A phenylalanine on an exposed β-strand marks the binding site on this target, a putative polysaccharide biosynthesis protein from Alteromonadales. The starting design, a 71-residue minibinder, pairs its own strand with that strand and lays its third helix alongside. All structures and binding outcomes here are predictions from modeling, not measurements.

Target sequence: MNIEKNSEDLLHAQHQAAENEKQSRQQISSMQEDQQLSNAELDDLKIIYAGTKDYQALNEYRELRTKLLNRCDHKNFVCMISSITPGAGSTHISINLAASIALDLSKTALIIDCNTHNKTSPNYFKIKSEFGLTNFLGQDTDDIEDIIYQSGIPRVRFIPIGIKKESAAEYFSSEKMELFIQRLKERYPDRFIILDTPPIERHAESQILVSLCDFTLLVTRYAKASKDQIQAAIDLVGEEKLAGIIFNN

Starting binder sequence: MKDSEIAAILDKLEAILDRSGGKPSPEEKAEATRLIANFDSHLIVFDADDPDSFKLMVKLGTLLIRYHKLQ

A model of the two together, with the target as the first chain:
């Protein structure tokens, strides 16, 4: 083994990590929040923020954030959120996890809507555009910034699913999607990526996305999924990729 | 909510469901409902890397299904 070459490689990696951290802090300081959601609007949507008086919800999402950060040695990650049954509230949990990450002023969160069967984009955000992920993957634009939107939550950004939903499984299995996710994660070490996906058992799109993420959180409501359905979802994600299961009430 | 708190609630719920033989009285239903209400507004997270957490998750799911079938 060439010890001197390995030492130079380590020094270069340390320098690059320091530069990435500096660039990420500069990006965060330049982020604009033109139309923030008010505390009253956040309370109505049941989205946590620093002044949230629902201390139980605030602490529970902070605990979830801590578990995920520890799982990834406090490095940024790509977290997939999927449900075991429809209507389990996975989108709401995606938003609150993102909000909890962004409570740390040195961190940002990016929510990517991967639900091709969604009738409408989530109304949690003041975003009316439908130009999004499938438009980028379908080559309507080469510029990623065209599909990243302010969410109304500080340091939380959002990518809508887009209008070209028909070939989603092909888009999500493409090299372009893999490189897109990888580049989003690597560009800013303080950027945490959350993929909001349709139910895992019935949608090939969700099953494909598991391999692109660092880990998956499965969501269900109590008494809405059988033991067999829960086990099937666990098996589809796989033991290595499953970080946890959330019972959303 | 901590796993120990969840376990305590589930032990009480299990006792009611076992005692009632699947046909709880109105008082037993009300008690079970109050126990399950402890989970309301909670984000209940089970760590896939912890075998004890996984066992607790299975117990929660099983007891909730038993309770729901009685409604």
């Amino acid at each position: 083994m060439n010890i001197e070459k390995n030492s130079e490689d380590l020094l270069h990696a340390q320098h690059q990590a320091a530069e990435n951290e500096k660039q990420s802090r500069q990006q965060i300081s330049s982020m604009q929040e033109d139309q923030q959601l008010s505390n009253a609007e956040l309370d109505d949507l049941k989205i946590i923020y620093a002044g949230t008086k629902d201390y139980q919800a605030l602490n529970e999402y902070r605990e979830l954030r801590t578990k995920l950060l520890n799982r990834c040695d406090h490095k940024n990650f790509v977290c997939m959120i999927s449900s075991i049954t429809p209507g389990a509230g996975s989108t709401h949990i995606s938003i609150n996890l993102a909000a909890s990450i962004a409570l740390d002023l040195s961190k940002t969160a990016l929510i990517i809507d991967c639900n091709t069967h969604n009738k409408t984009s989530p109304n949690y955000f003041k975003i009316k555009s439908e130009f999004g992920l499938t438009n980028f993957l379908g080559q309507d634009t080469d510029d990623i910034e065209d599909i990243i939107y302010q969410s109304g939550i500080p340091r939380v950004r959002f990518i809508p699913i887009g209008i070209k939903k028909e070939s989603a499984a092909e888009y999500f299995s493409s090299e372009k999607m893999e490189l897109f996710i990888q580049r989003l994660k690597e560009r800013y070490p303080d950027r945490f990526i959350i993929l909001d996906t349709p139910p895992i058992e019935r949608h090939a799109e969700s099953q494909i996305l598991v391999s692109l993420c660092d880990f998956t959180l499965l969501v269900t409501r109590y008494a809405k999924a059988s033991k067999d359905q829960i086990q099937a979802a666990i098996d589809l994600v796989g033991e290595e990729k499953l970080a946890g299961i959330i019972f959303n009430n | 909510m901590k796993d120990s708190e969840i376990a305590a609630i589930l032990d009480k719920l299990e006792a009611i469901l076992d005692r009632s033989g699947g046909k709880p009285s109105p008082e037993e239903k009300a008690e079970a409902t109050r126990l399950i209400a402890n989970f309301d507004s909670h984000l209940i997270v089970f760590d896939a890397d912890d075998p004890d957490s996984f066992k607790l998750m299975v117990k929660l799911g099983t007891l909730l299904i038993r309770y729901h079938k009685l409604q």

## Variant 1: Ile44Glu

Ile44Glu, in the binder's strand, is predicted to weaken binding. Ile44 pairs through its backbone with that phenylalanine, target Phe247, whereas the glutamate variant cannot be placed reliably. A charge beside the aromatic ring is probably unfavorable.

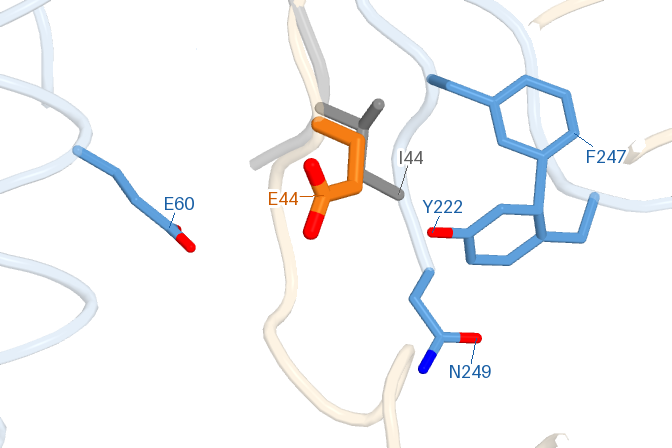
Ile44Glu near target Phe247 and Asn249, with the old side chain gray, the new one orange and target residues blue. Each close-up shows one of several predicted models, with close polar atoms joined by dashes; the description keeps to bonds found in a majority of the models.

## Variant 2: Leu43Tyr and Leu64Tyr

Together, Leu43Tyr and Leu64Tyr weaken predicted binding. On the binder's strand, Leu43 nestles among target Glu60, Tyr61, Ile93 and Ile246, while binder Leu64, in helix 3, meets target Tyr222. No dependable arrangement emerges with the tyrosines, either of which may be too bulky.

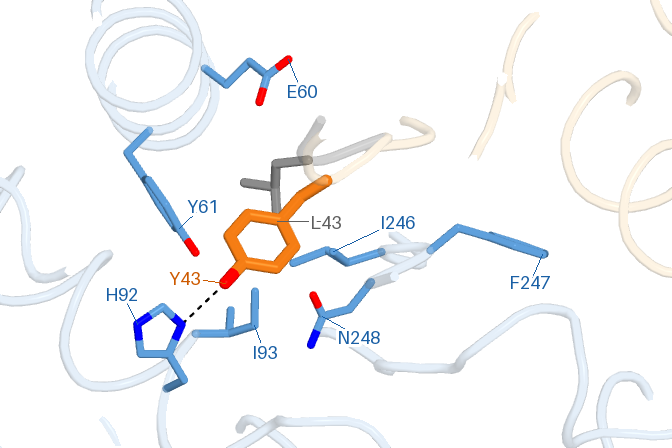
Leu43Tyr among target Glu60, Tyr61, Ile93 and Ile246.

## Variant 3: Leu43Ile and Leu64Phe

Leu43Ile with Leu64Phe leaves predicted binding about the same, so the starting design stays. The isoleucine loses touch with target Ile93, while the phenylalanine keeps target Tyr222 and also reaches Phe247. These hydrophobic exchanges may offset each other.

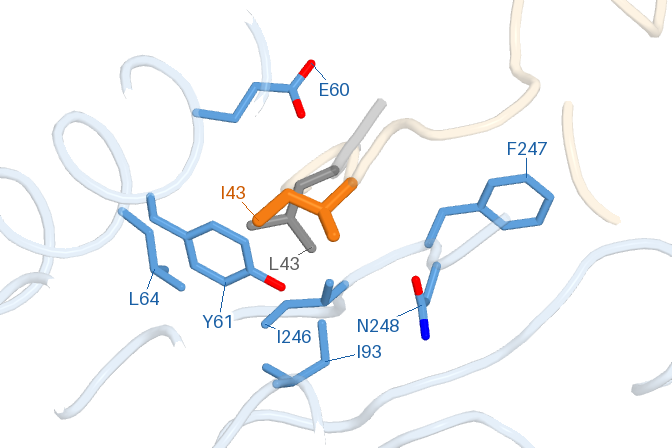
Leu43Ile beside target Tyr61, Ile93 and Ile246.

## Variant 4: Ile44Leu

Ile44Leu is predicted to strengthen binding greatly, giving the best design so far. Leucine preserves the backbone hydrogen bond to target Phe247 and now also rests against that residue. Moving the side-chain branch one carbon outward seems to improve the fit to the ring.

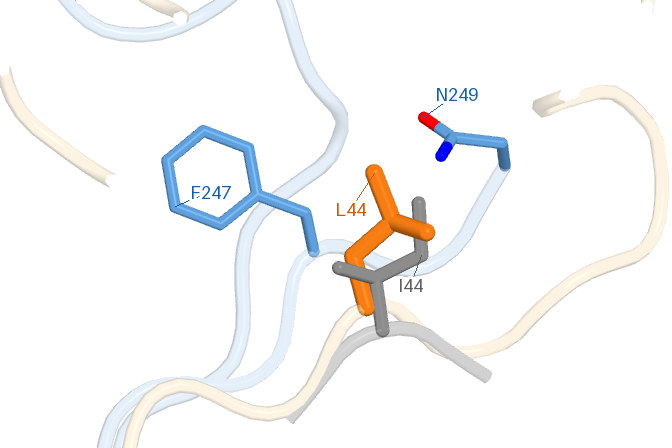
Ile44Leu next to target Phe247 and Asn249.

## Variant 5: Leu43His and Ala48Leu

Adding Leu43His and Ala48Leu is predicted to weaken binding sharply, and the modeled placement becomes uncertain. Histidine brings polarity to the largely hydrophobic pocket around binder Leu43. In the binder's loop, Ala48 lies against target Leu242 and Ala243, where leucine may lack room. Either mutation could be responsible.

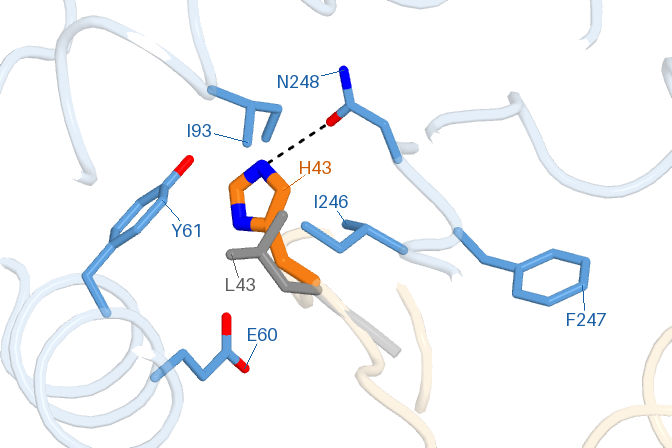
Leu43His among target Tyr61, Ile93, Ile246 and Asn248.

## Variant 6: Leu60Tyr

Leu60Tyr, in helix 3, makes little difference to predicted binding and is set aside. Tyrosine covers target Phe247 as leucine does and adds a hydrogen bond to target Asn249. That bond may only repay the cost of taking the hydroxyl out of water.

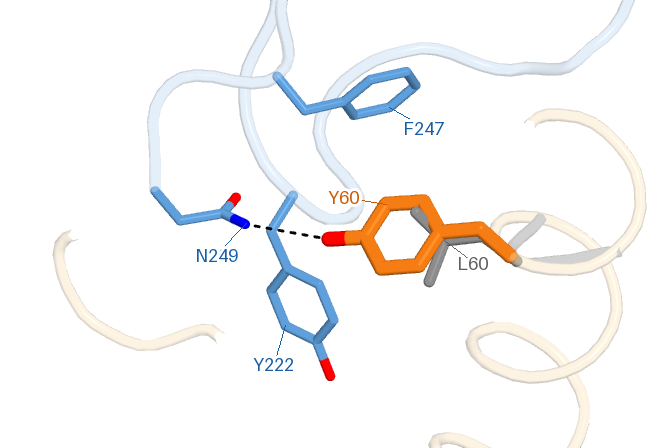
Leu60Tyr with target Tyr222, Phe247 and Asn249.

## Variant 7: Leu44Ser and Phe54Tyr

With Leu44Ser and Phe54Tyr, predicted binding is much weaker and the binder has no well-defined placement. Serine removes the hydrophobic bulk facing target Phe247, and tyrosine adds a hydroxyl where helix 3 meets target Ile245. Both plausibly suit these nonpolar surfaces poorly.

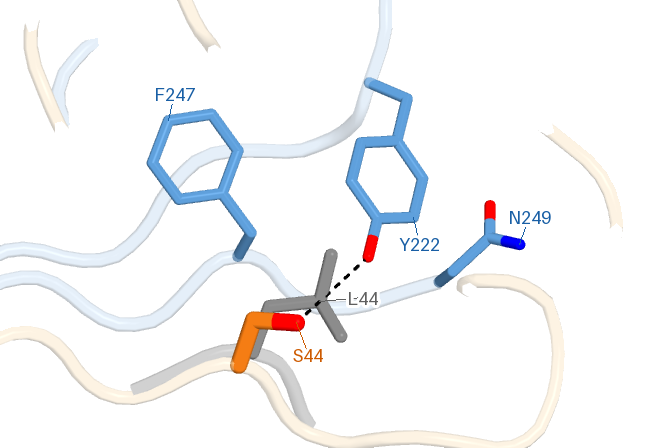
Leu44Ser near target Tyr222, Phe247 and Asn249.

## Variant 8: Ser41Gly and Leu64Ser

Ser41Gly and Leu64Ser together are predicted to strengthen binding, and both are carried forward. At the start of the binder's strand, glycine retains the backbone bonds to target Gln56 and Asn249. Binder Ser64 still touches target Tyr222 and gains a hydrogen bond to the backbone of target Ala223. A small polar residue may suit this target loop, although neither mutation is tested alone.

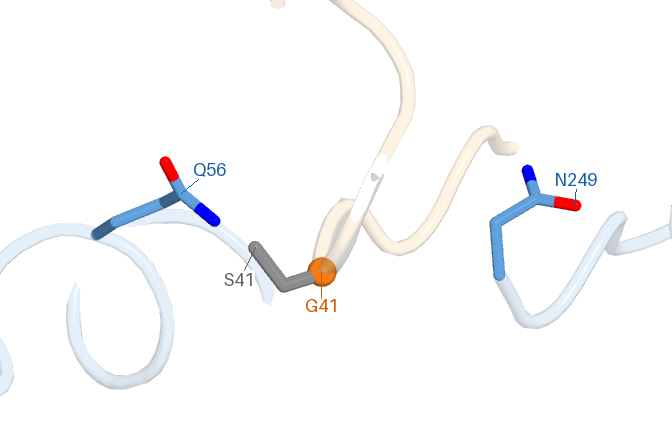
Ser41Gly beside target Gln56 and Asn249.

## Variant 9: Asp47Trp and Leu60Glu

Combining Asp47Trp with Leu60Glu greatly weakens predicted binding. Asp47, on the binder's strand, only grazes target Ala243, whereas tryptophan reaches target Leu64, Lys67 and Leu68, and the binder shifts. Glutamate puts a charge against target Phe247. The shift or the charge may outweigh the added contacts.

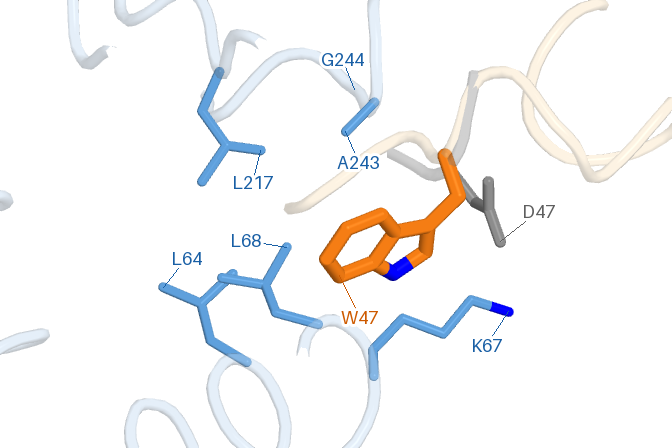
Asp47Trp with target Leu64, Lys67, Leu68 and Ala243.

## Variant 10: Ser64Asn and His68Ile

Ser64Asn and His68Ile, both in helix 3, are predicted to weaken binding. Asparagine keeps the bond to target Ala223 and adds one to the Ala225 backbone, while isoleucine touches Ala223 as histidine does. Elsewhere, binder Leu43, Val45 and Met57 each lose some packing, which may cancel the local gain.

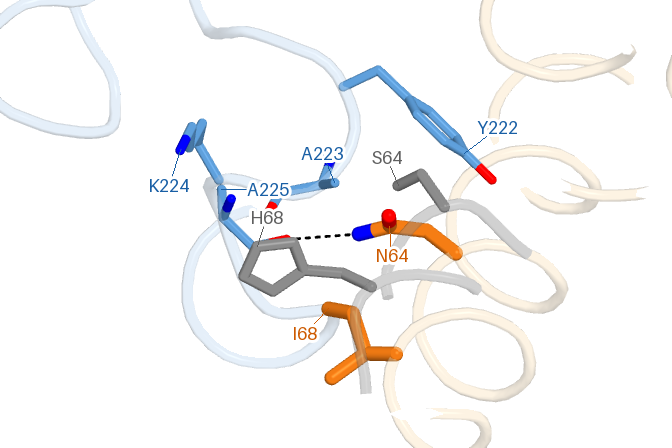
Ser64Asn and His68Ile along target Tyr222 to Ala225.

## Variant 11: Leu44Gln

Leu44Gln alone causes a large drop in predicted binding. The backbone bond to target Phe247 survives, so the contacts do not explain the result. As with glutamate, a polar side chain may be costly to shelter beside the ring.

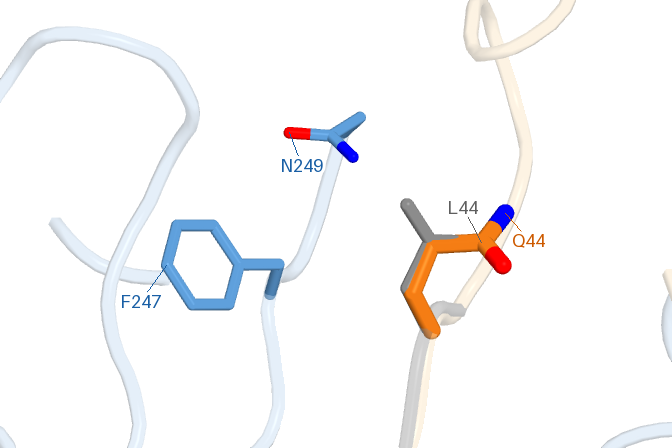
Leu44Gln next to target Phe247 and Asn249.

## Variant 12: Phe54Met

Phe54Met is predicted to strengthen binding and joins the best design so far. The binder's phenylalanine at this stage touches target Ile234, while methionine spans both Ile234 and Ile245. Its flexible, nonpolar chain probably follows this surface better than a rigid ring.

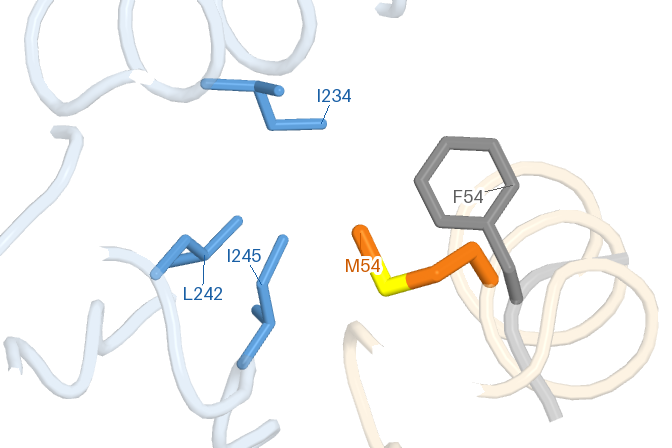
Phe54Met among target Ile234, Leu242 and Ile245.

## Variant 13: Ala48Glu and Ile65Leu

Ala48Glu paired with Ile65Leu is predicted to weaken binding severely. Glutamate loses alanine's backbone bond to target Ala243 and approaches the like charge of target Glu239. In helix 3, leucine keeps isoleucine's contacts with target Ala223 and Ser226, making the loop mutation the likelier, though unproven, cause.

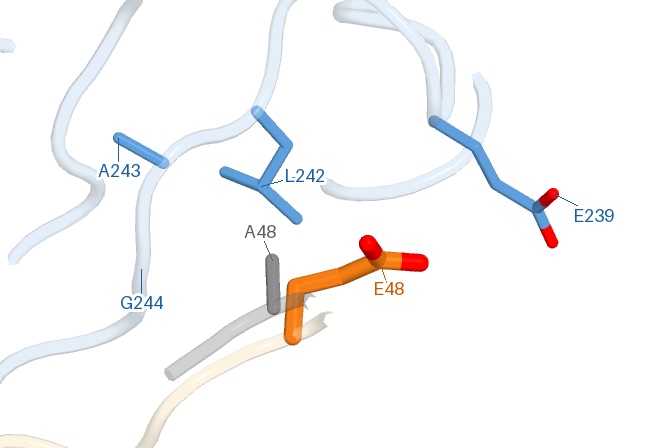
Ala48Glu near target Glu239, Leu242 and Ala243.

## Variant 14: Met57Ala and Leu60Tyr

Met57Ala with Leu60Tyr strengthens predicted binding, and both are kept. Met57, in helix 3, presses on target Ile230 and Ile245, which alanine only brushes. Tyrosine again lies on target Phe247 and bonds to Asn249. Because Leu60Tyr alone is neutral in an earlier design, the gain may involve the smaller residue letting the helix settle.

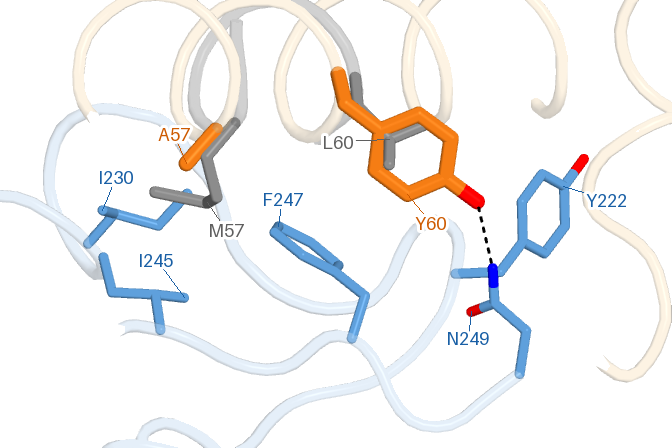
Met57Ala and Leu60Tyr with target Ile230, Ile245, Phe247 and Asn249.

## Variant 15: Ala57Trp and Gly61Tyr

Introducing Ala57Trp and Gly61Tyr into helix 3 is predicted to weaken binding. The small originals scarcely reach the target, whereas the rings spread over target Lys227, Ile230, Phe247 and their neighbors. Binder Ile36, Leu43 and Leu44 lose contacts, suggesting that the bulk props the interface apart.

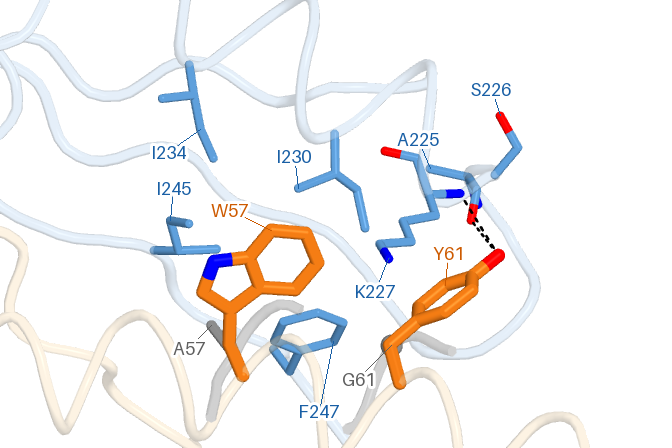
Ala57Trp and Gly61Tyr near target Lys227, Ile230, Ile234 and Phe247.

## Variant 16: Tyr60Lys

Tyr60Lys is expected to weaken binding greatly, and it yields no trustworthy bound structure. The mutation removes the ring lying on target Phe247 and the hydroxyl bonded to Asn249. Since leucine serves here without that bond, placing a charge on a hydrophobic surface is the more probable problem.

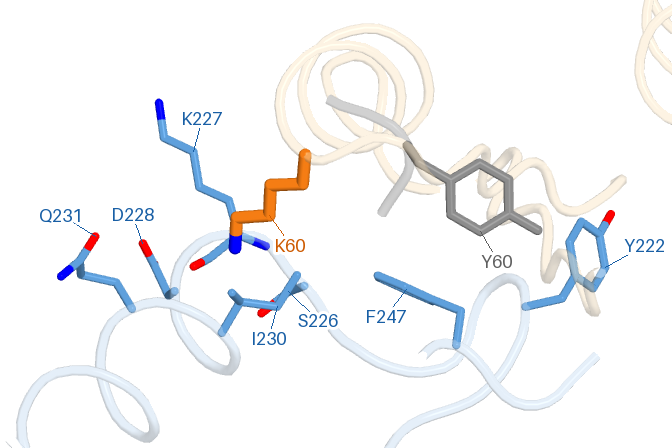
Tyr60Lys, laid onto the earlier design's pose, near target Tyr222, Ile230 and Phe247.

## Variant 17: Phe39Asp and Ile65Gln

With Phe39Asp and Ile65Gln, predicted binding falls steeply. Phe39, in binder helix 2, lightly touches target Asn249, and aspartate makes no lasting contact. Glutamine stays against target Ala223 and Ser226 and bonds to the Ala223 backbone, but hydrogen bonds to target Gln56 and Tyr222 disappear. Losing hydrophobic side chains may unsettle the binder's own fold.

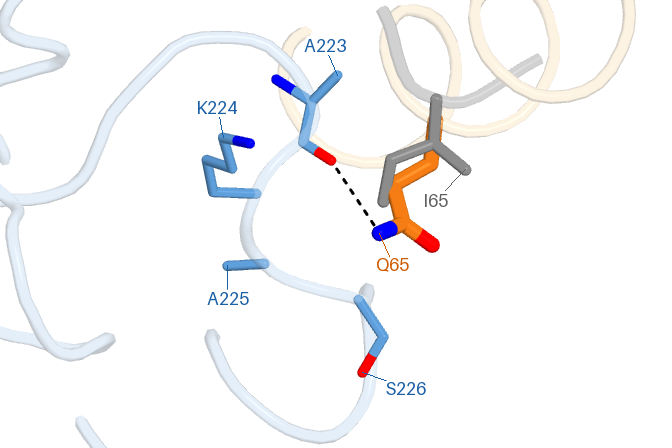
Ile65Gln along target Ala223 to Ser226.

## Variant 18: His68Phe

His68Phe leaves predicted binding essentially unchanged and is not adopted. Near the end of helix 3, phenylalanine keeps the contact with target Ala223 but gives up histidine's packing and hydrogen bond with target Tyr222. Those interactions appear to contribute little.

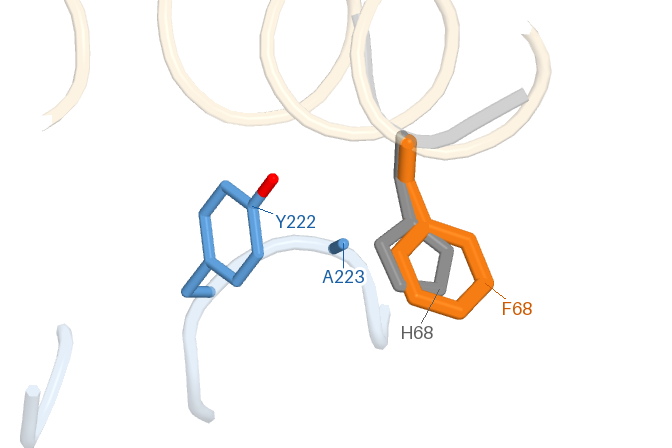
His68Phe beside target Tyr222 and Ala223.

## Final design and target preferences

Variant 14 is the best overall and is predicted to bind far more strongly than the start. It carries Ser41Gly, Ile44Leu, Phe54Met, Met57Ala, Leu60Tyr and Leu64Ser.

Final binder sequence: MKDSEIAAILDKLEAILDRSGGKPSPEEKAEATRLIANFDGHLLVFDADDPDSMKLAVKYGTLSIRYHKLQ

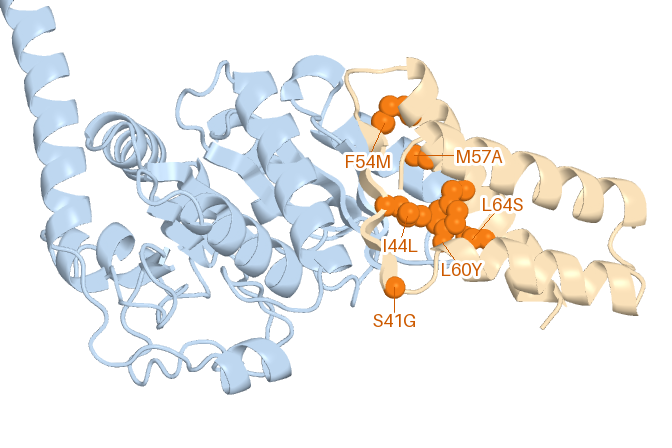
The final complex, with the target pale blue, the binder pale orange and side chains that differ from the start as orange spheres.

The predictions favor a binder strand whose backbone pairs with target Ile245, Phe247 and Asn249. On the binder, position 43 suits an aliphatic side chain facing target Tyr61 and Ile246, and position 44 does best with leucine. Binder Phe46 and a leucine or tyrosine at 60 complete the cover over target Phe247. In the loop after the strand, binder Ala48 bonds to target Ala243, and binder Asp49, never varied, forms a salt bridge with target Arg71.

Along helix 3, the predictions favor flexible, nonpolar methionine at 54 and, on the evidence of paired mutations, small residues at 57 and 61, serine at 64 and a hydrophobic residue at 65. They disfavor polar side chains at 44, charge at 60, an acid near target Glu239, and bulk that adds contacts while disturbing the strand's fit.